The starting design is a 112-residue nanobody directed at an outer membrane lipoprotein-sorting protein from Terrabacteria group bacterium ANGP1. It lies across the target's β-strands, using all three CDR loops and part of its framework. Every structure and binding change described here is a computational prediction, not an experimental observation.

Target sequence: MAAAAAMMVAVGLPGERAAAQVPSPDEIIARVSEASASISGIADAAFKLWIKKPVTERPNCVFSGTLRLDQGRQTLTVEERTAGTFCWAVNQYVVGRLFEASEPVGAFLSRFDLTVLGQKLVDDDRYYLVQGKARDPKNNPRGLIAWIDYDRGLVIDGTLQYGWGTIDAEQRYSLINGVWVLTEQVLHSAKFDATLDASYSNFRFASP

Starting nanobody: EVQLVESGGGLVQAGGSLRLSCVASGITLSEGRLAWYRQPPGNERDWVATIGFRRAFYADSVKGRFTVSRDNAKNTLYLQMNSLEPEDTATYYCWDLFNEIWGQGTLVTVSS

Computed backbone of the complex, before any changes:
Amino acid sequence: MAAAAAMMVAVGLPGERAAAQVPSPDEIIARVSEASASISGIADAAFKLWIKKPVTERPNCVFSGTLRLDQGRQTLTVEERTAGTFCWAVNQYVVGRLFEASEPVGAFLSRFDLTVLGQKLVDDDRYYLVQGKARDPKNNPRGLIAWIDYDRGLVIDGTLQYGWGTIDAEQRYSLINGVWVLTEQVLHSAKFDATLDASYSNFRFASP
Amino acid sequence: EVQLVESGGGLVQAGGSLRLSCVASGITLSEGRLAWYRQPPGNERDWVATIGFRRAFYADSVKGRFTVSRDNAKNTLYLQMNSLEPEDTATYYCWDLFNEIWGQGTLVTVSS
């Protein structure tokens, strides 16, 4: 499965600031898993995607529809798209493959051997630069590099390494109903010279 | 087959500037993730800066003084170092985060 996953991550109450000690890989996975467990309260959301190919100067393809979250799996259903055979083909062969059902982010990270390569503070939050190498060398992605906001348990910026190339991701979150939810995402593939901008809105929270 | 070659180090007085270069071969810079590290005399290597698709990240000790950039046409990563201090004295390395390949390093010495 070569599709890039959209990650929805949430943080409950602000965590206690730890000393300057670097967290272990297990602590990083646990923190991100804890934050992403709050997303389980979201049943669906609206999405809007713009796909651009700078080299071709083609009109943007715009897609909108519903993102459904079911037990950590994400499914995009495209309900409207830019007309024409080009954007139809992009929908069939690109959008559908990029946003196939995915696993919770904590389970995803658990497939990798993680190493902390750097750290910094951003507005008093502890950020860690994390490298991951797939435990099973036959798996894709084979590797990842990510900046993680440890205090909120969020993946901020990263790169997924596949056998065919890489996907860069930039992610932005908003606080909604006490939960940090992914609201904007930019994905970039150098191989395909393509950028996808995504926005997510109208989050529906499931009843307890 | 991946090779990284740093250059641009030297002796500079405090307050001065230097620009380091890291030329990559065996990888396409736009598909890789490179970082700058430094190793002060008698100490371990410390992360300095990295550049992603659109964002750069800097260690707190160099923020505002150092700027990382790249030239994809030349497959080259740069580190512009301004307002250098004696504490910046180190061997500076370029590192390929995915292939775990280090360059040979370039020495920067900042005199008082």

Numbering is sequential along each chain, not by an antibody scheme. The binder's Arg33, Arg54 and Arg55 face an acidic patch formed by target Asp157, Asp168 and Glu170. Binder Trp47 and Phe57 rest on target Trp147, while CDR3 covers target Ile145 and reaches target Gln131 and Lys133.

## Step 1: Positions 53 and 55

Phe53→Arg with Arg55→His, both in CDR2, ranks far worse than the starting design. Phe53 lay against target Asp168 and His188, and Arg55 formed a salt bridge with target Glu170. The variant cannot be placed reliably, and either loss could be responsible.

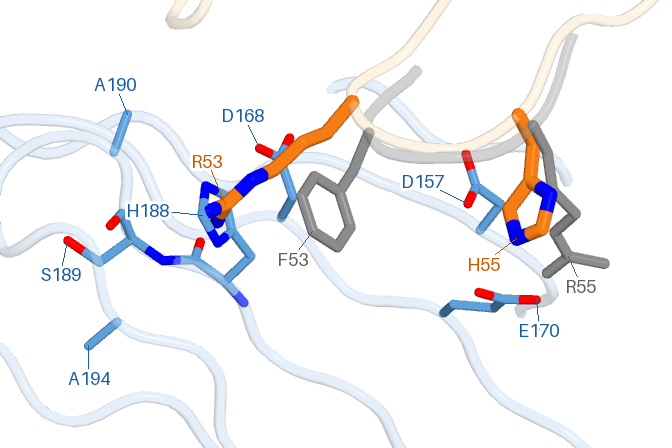
Phe53→Arg and Arg55→His overlaid on the earlier pose, with old side chains gray, new ones orange, and target residues, including Asp168, Glu170 and His188, blue. Here and below, any dashes link polar atoms that lie close in one sampled model; the description keeps to bonds found in a majority of the models.

## Step 2: Position 100

With Glu100→Tyr in CDR3, predicted affinity falls sharply. The glutamate hydrogen-bonded to target Gln131 and paired with target Lys133. No dependable pose emerges, plausibly because neutral tyrosine cannot replace that salt bridge.

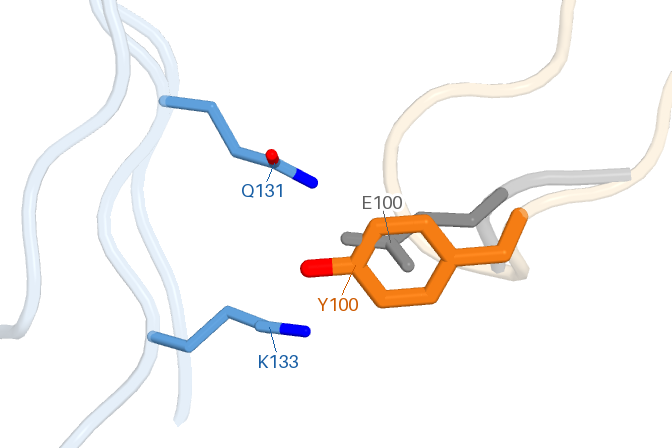
Glu100→Tyr overlaid on the earlier pose beside target Gln131 and Lys133.

## Step 3: Positions 58 and 97

Tyr58→Met and Leu97→Ile improve the modelled interface, making this variant the current lead. Position 58 keeps its hydrogen bond to target Lys120, made through the binder's backbone. Ile97 retains leucine's backbone bond to target Gln131 and contact with target Ile145, and adds packing against target Leu117 and Gln131.

Elsewhere, binder Trp95 loses target Leu117, and binder Phe57 loses target Lys120. Isoleucine, which branches closer to the backbone, may fit these strands better, but neither mutation is tested alone.

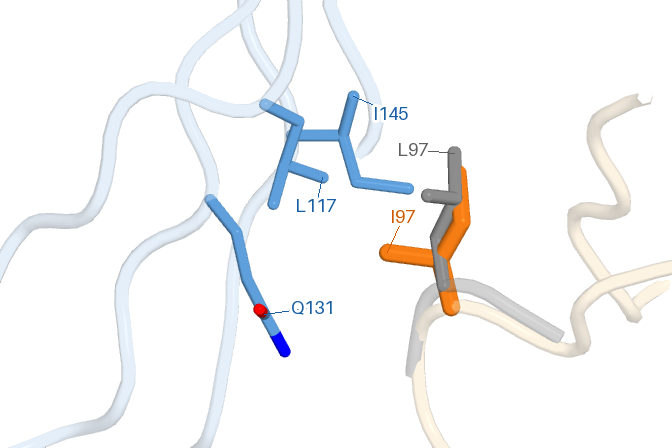
Leu97→Ile with target Leu117, Gln131 and Ile145.

## Step 4: Positions 57 and 98

Phe57→Leu plus Phe98→Leu greatly reduces predicted binding relative to the current lead. Phe57 sat on target Trp147 and Asp157, while Phe98 spanned target Gly143, Leu144, Ile145, Thr159 and Gln161. The new pose is uncertain, but leucines probably cover less surface than the flat rings.

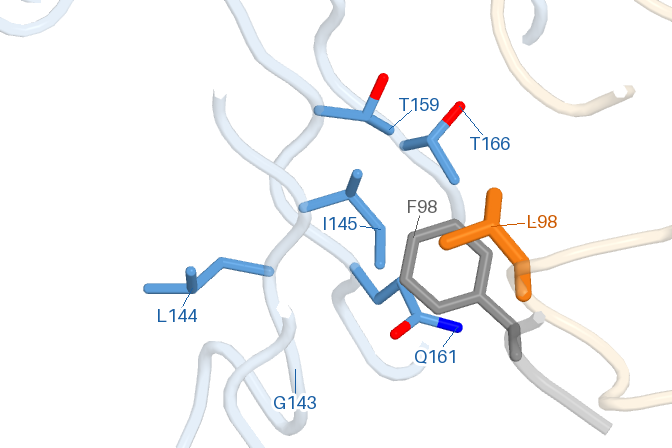
Phe98→Leu near target Leu144, Ile145, Thr159 and Gln161.

## Step 5: Position 53

Phe53→Trp raises predicted affinity and is carried forward. Tryptophan keeps the contacts with target Asp168 and His188 and extends to target Glu170, Val186 and Thr195. It also hydrogen-bonds to that histidine. A larger ring system bearing an NH donor seems well suited to this partly polar surface.

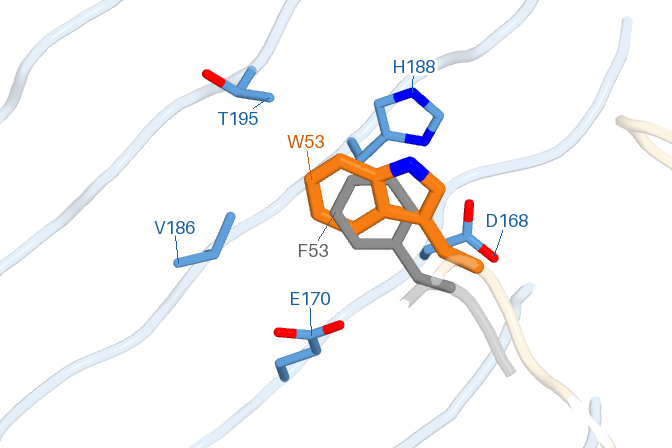
Phe53→Trp among target Asp168, Glu170, Val186, His188 and Thr195.

## Step 6: Positions 54 and 57

After Arg54→Lys and Phe57→Asn, the modelled interface deteriorates badly. Although still positive, Lys54 only grazes target Glu170, arginine's salt-bridge partner. Asn57 stays on target Trp147 and hydrogen-bonds to target Lys120, but leaves target Asp157. Binder Asp60 also loses its salt bridge to that lysine, so broken charge pairs may contribute.

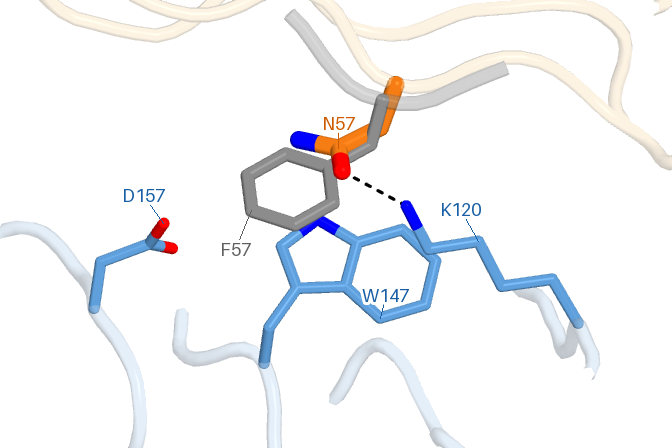
Phe57→Asn with target Lys120, Trp147 and Asp157.

## Step 7: Position 31

Glu31→Ile in CDR1 ranks far worse. Glutamate only skimmed the target around Thr166 and Lys191, whereas isoleucine presses on target Asp168 and makes a backbone hydrogen bond to target Thr159. However, binder Arg33 loses its hold on target Ile145 and Thr159. That disruption, and a nonpolar group against a carboxylate, may outweigh the gains.

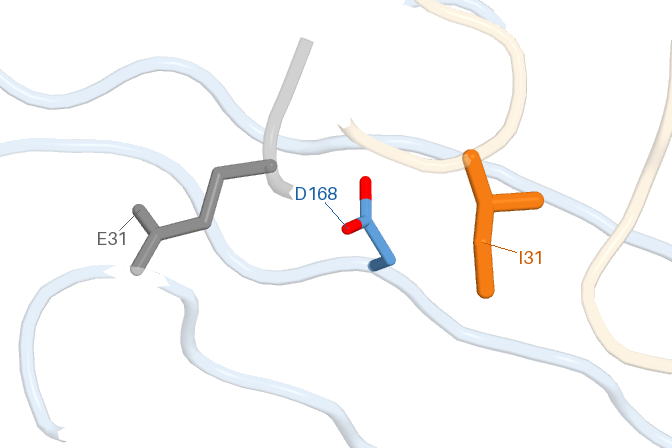
Glu31→Ile beside target Asp168, with the old binder overlaid on the new pose.

## Step 8: Position 98

Predicted affinity falls steeply with Phe98→His. Phenylalanine covered target Leu144, Ile145, Thr159 and Gln161, and the variant has no trustworthy placement. Histidine is aromatic but smaller and more polar, which suggests that this site needs a broad hydrophobic face.

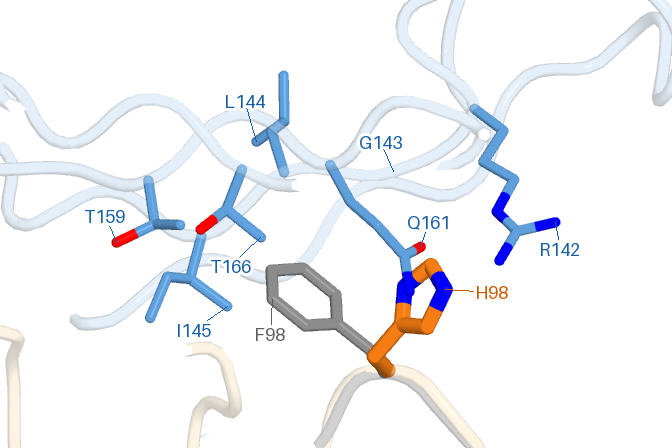
Phe98→His overlaid on the earlier pose near target Leu144, Ile145, Thr159 and Gln161.

## Step 9: Positions 31 and 97

Combining Glu31→Thr with Ile97→Ala leaves predicted binding much reduced. Glu31 made only glancing contact, while Ile97 nestled among target Leu117, Gln131 and Ile145. Trimming it to a methyl group is a plausible cause, though the mutations come together and the pose is unresolved.

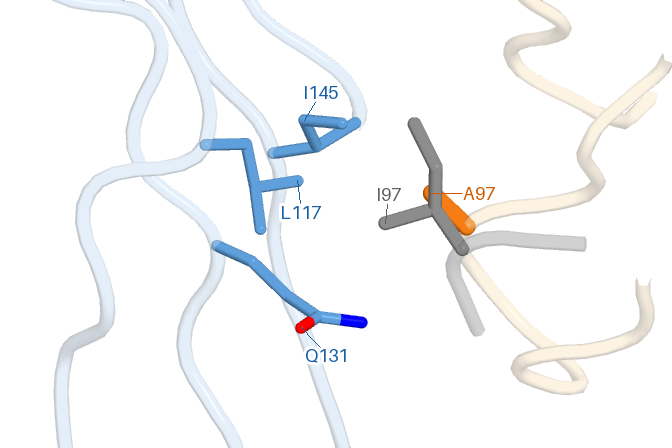
Ile97→Ala with target Leu117, Gln131 and Ile145.

## Step 10: Position 30

Ser30→Lys leaves predicted binding essentially unchanged and is not kept. Serine brushed target Ala190, and lysine merely brushes it and target Asp193. An added charge apparently offers little here without a salt bridge.

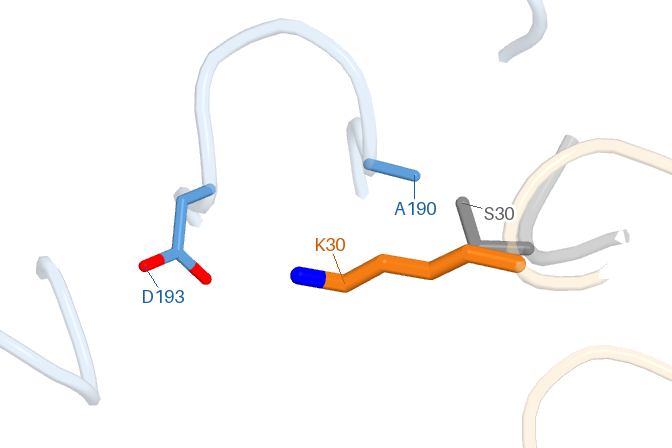
Ser30→Lys near target Ala190 and Asp193.

## Step 11: Position 55

The modelled interface deteriorates severely with Arg55→Phe. In the current lead, arginine lies against target Asp157 and Glu170 and pairs with the aspartate. Phenylalanine keeps only the glutamate contact, and binder Trp53, Arg54 and Asp60 also lose interactions. Positive charge appears valuable here, despite the nearby target Arg172.

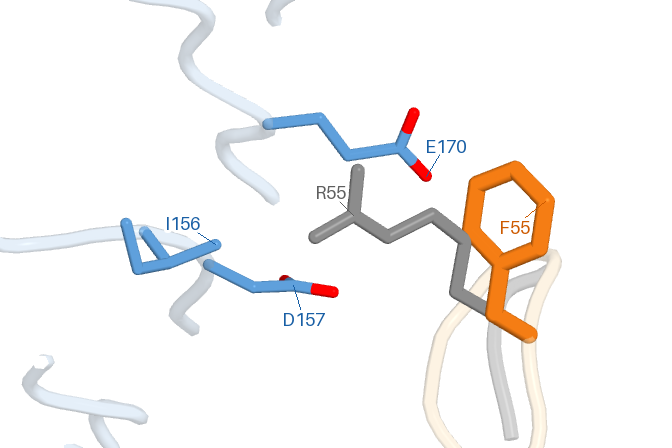
Arg55→Phe with target Ile156, Asp157 and Glu170.

## Step 12: Positions 53 and 100

Trp53→Asn together with Glu100→His ranks far worse. The pair removes both the broad ring over target Val186 and His188 and the negative charge facing target Lys133. Either could explain why the variant finds no convincing pose.

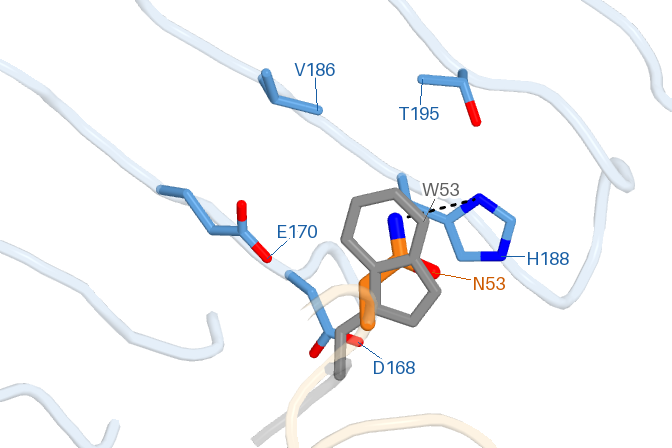
Trp53→Asn among target Asp168, Glu170, Val186, His188 and Thr195.

## Step 13: Positions 30 and 54

Ser30→Gly and Arg54→Tyr bring a large fall in predicted affinity. Position 30 still scarcely reaches target Ala190. Tyr54 rests on target Glu170, Val186 and His188 without arginine's salt bridge, and binder Trp53 loses the first two of those partners. The neighbouring rings may compete for space, and new salt bridges from binder Arg33 and Arg55 do not compensate.

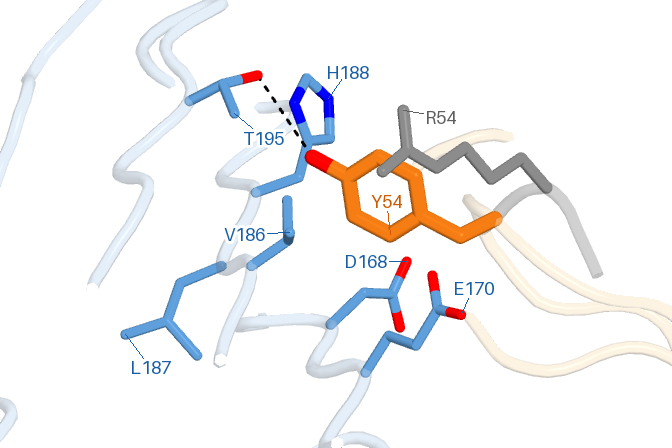
Arg54→Tyr near target Glu170, Val186 and His188.

## Step 14: Positions 30 and 31

Ser30→Gln with Glu31→Asp ranks about level with the current lead, which stays. Gln30 makes fuller contact with target Ala190 than serine did, while Asp31 keeps its charge and only skims target Thr166 and Ala190. This edge seems tolerant of modest polar changes.

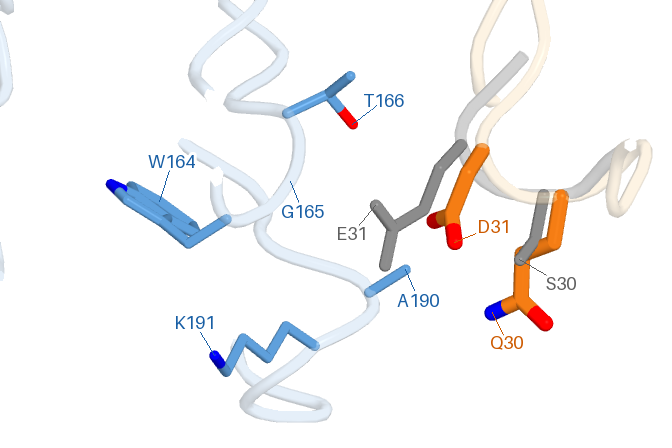
Ser30→Gln and Glu31→Asp near target Thr166, Ala190 and Lys191.

## Step 15: Positions 53 and 58

Predicted binding is reduced by Trp53→Tyr and the reversion Met58→Tyr. Like the original phenylalanine, Tyr53 covers only target Asp168 and His188, without tryptophan's hydrogen bond. Target Lys120 also loses its bond to the binder's backbone at 58 and its salt bridge with binder Asp60, so both sites may contribute.

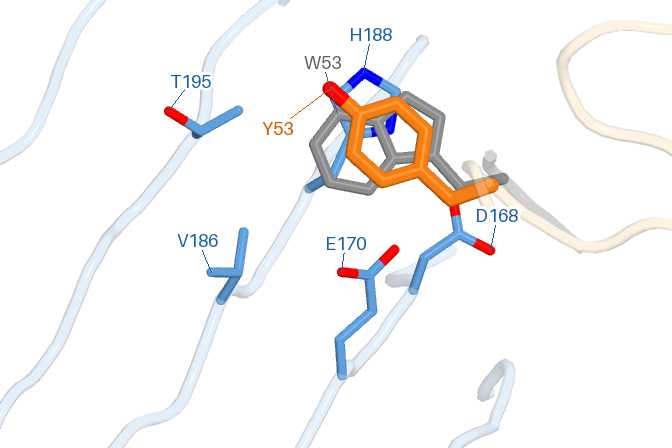
Trp53→Tyr among target Asp168, Glu170, Val186, His188 and Thr195.

## Step 16: Positions 30 and 57

With Ser30→Lys and Phe57→Trp, predicted affinity holds roughly steady, and neither is kept. Lys30 remains peripheral. Trp57 retains target Trp147 and Asp157, hydrogen-bonds to the latter, and adds target Lys120, Tyr127 and Ile156. The contacts do not explain why this wider footprint brings no gain.

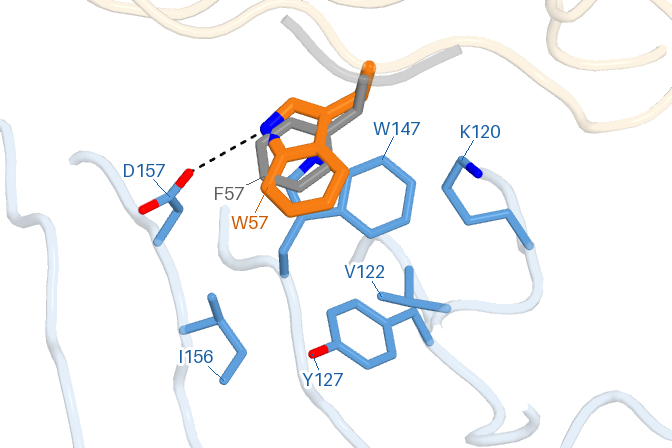
Phe57→Trp with target Lys120, Tyr127, Trp147, Ile156 and Asp157.

## Step 17: Positions 52 and 57

Gly52→Ile plus Phe57→Tyr ranks better and becomes the current lead. Where glycine had no lasting contact, isoleucine meets target Ile145, Asp157 and Gly158. Tyr57 keeps the ring's packing and adds a hydrogen bond to target Asp157.

Binder Glu31 now engages target Gly165 and Thr166, while binder Arg55 leaves target Asp157 and binder Phe98 leaves target Ile145. Filling unused space and adding polar bonds may both help, but their effects cannot be separated.

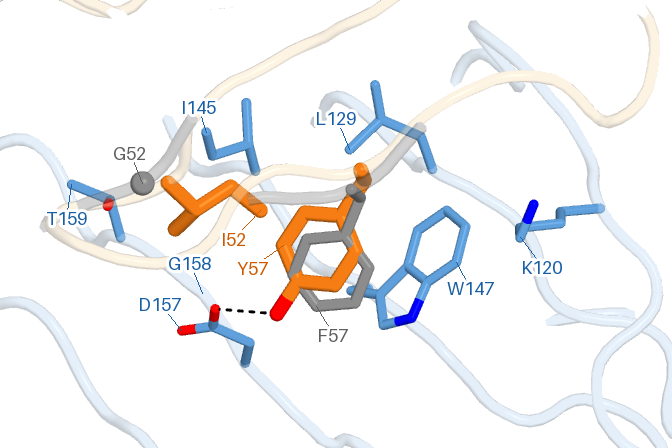
Gly52→Ile and Phe57→Tyr with target Ile145, Trp147, Asp157 and Gly158.

## The final design

The best design overall carries Gly52→Ile, Phe53→Trp, Phe57→Tyr, Tyr58→Met and Leu97→Ile. It ranks far better than the start, and its interface is predicted with confidence.

Final sequence: EVQLVESGGGLVQAGGSLRLSCVASGITLSEGRLAWYRQPPGNERDWVATIIWRRAYMADSVKGRFTVSRDNAKNTLYLQMNSLEPEDTATYYCWDIFNEIWGQGTLVTVSS

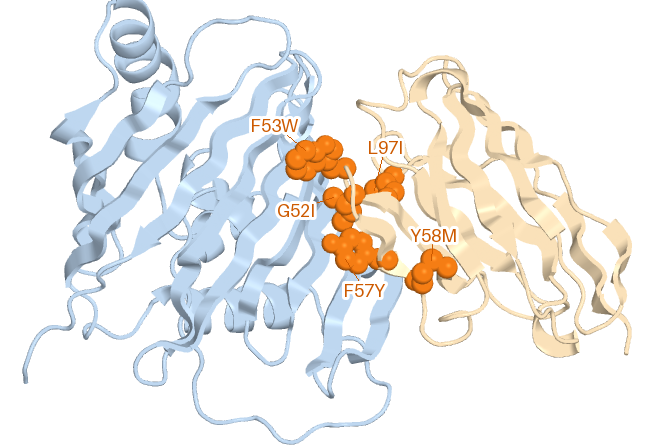
The final complex, with the target pale blue, the binder pale orange and side chains that differ from the start as orange spheres.

## What this target wants

The predictions favor a binder that combines broad packing with matched charges. In CDR2, they prefer tryptophan at 53, the only gain isolated by a single mutation, and support isoleucine at 52 together with tyrosine at 57. In CDR3, they favor phenylalanine at 98 and isoleucine at 97, the latter introduced alongside Met58.

Arginines at binder positions 33, 54 and 55 complement the acidic patch, while binder Asp60 and Glu100 pair with target Lys120 and Lys133, respectively. Binder position 31 appears to suit an acidic residue, and position 30 offers little leverage.

The predictions argue against trading salt bridges for aromatic rings, shrinking the rings at 53, 57 or 98, and adding contacts that displace those of binder Arg33 or Trp53.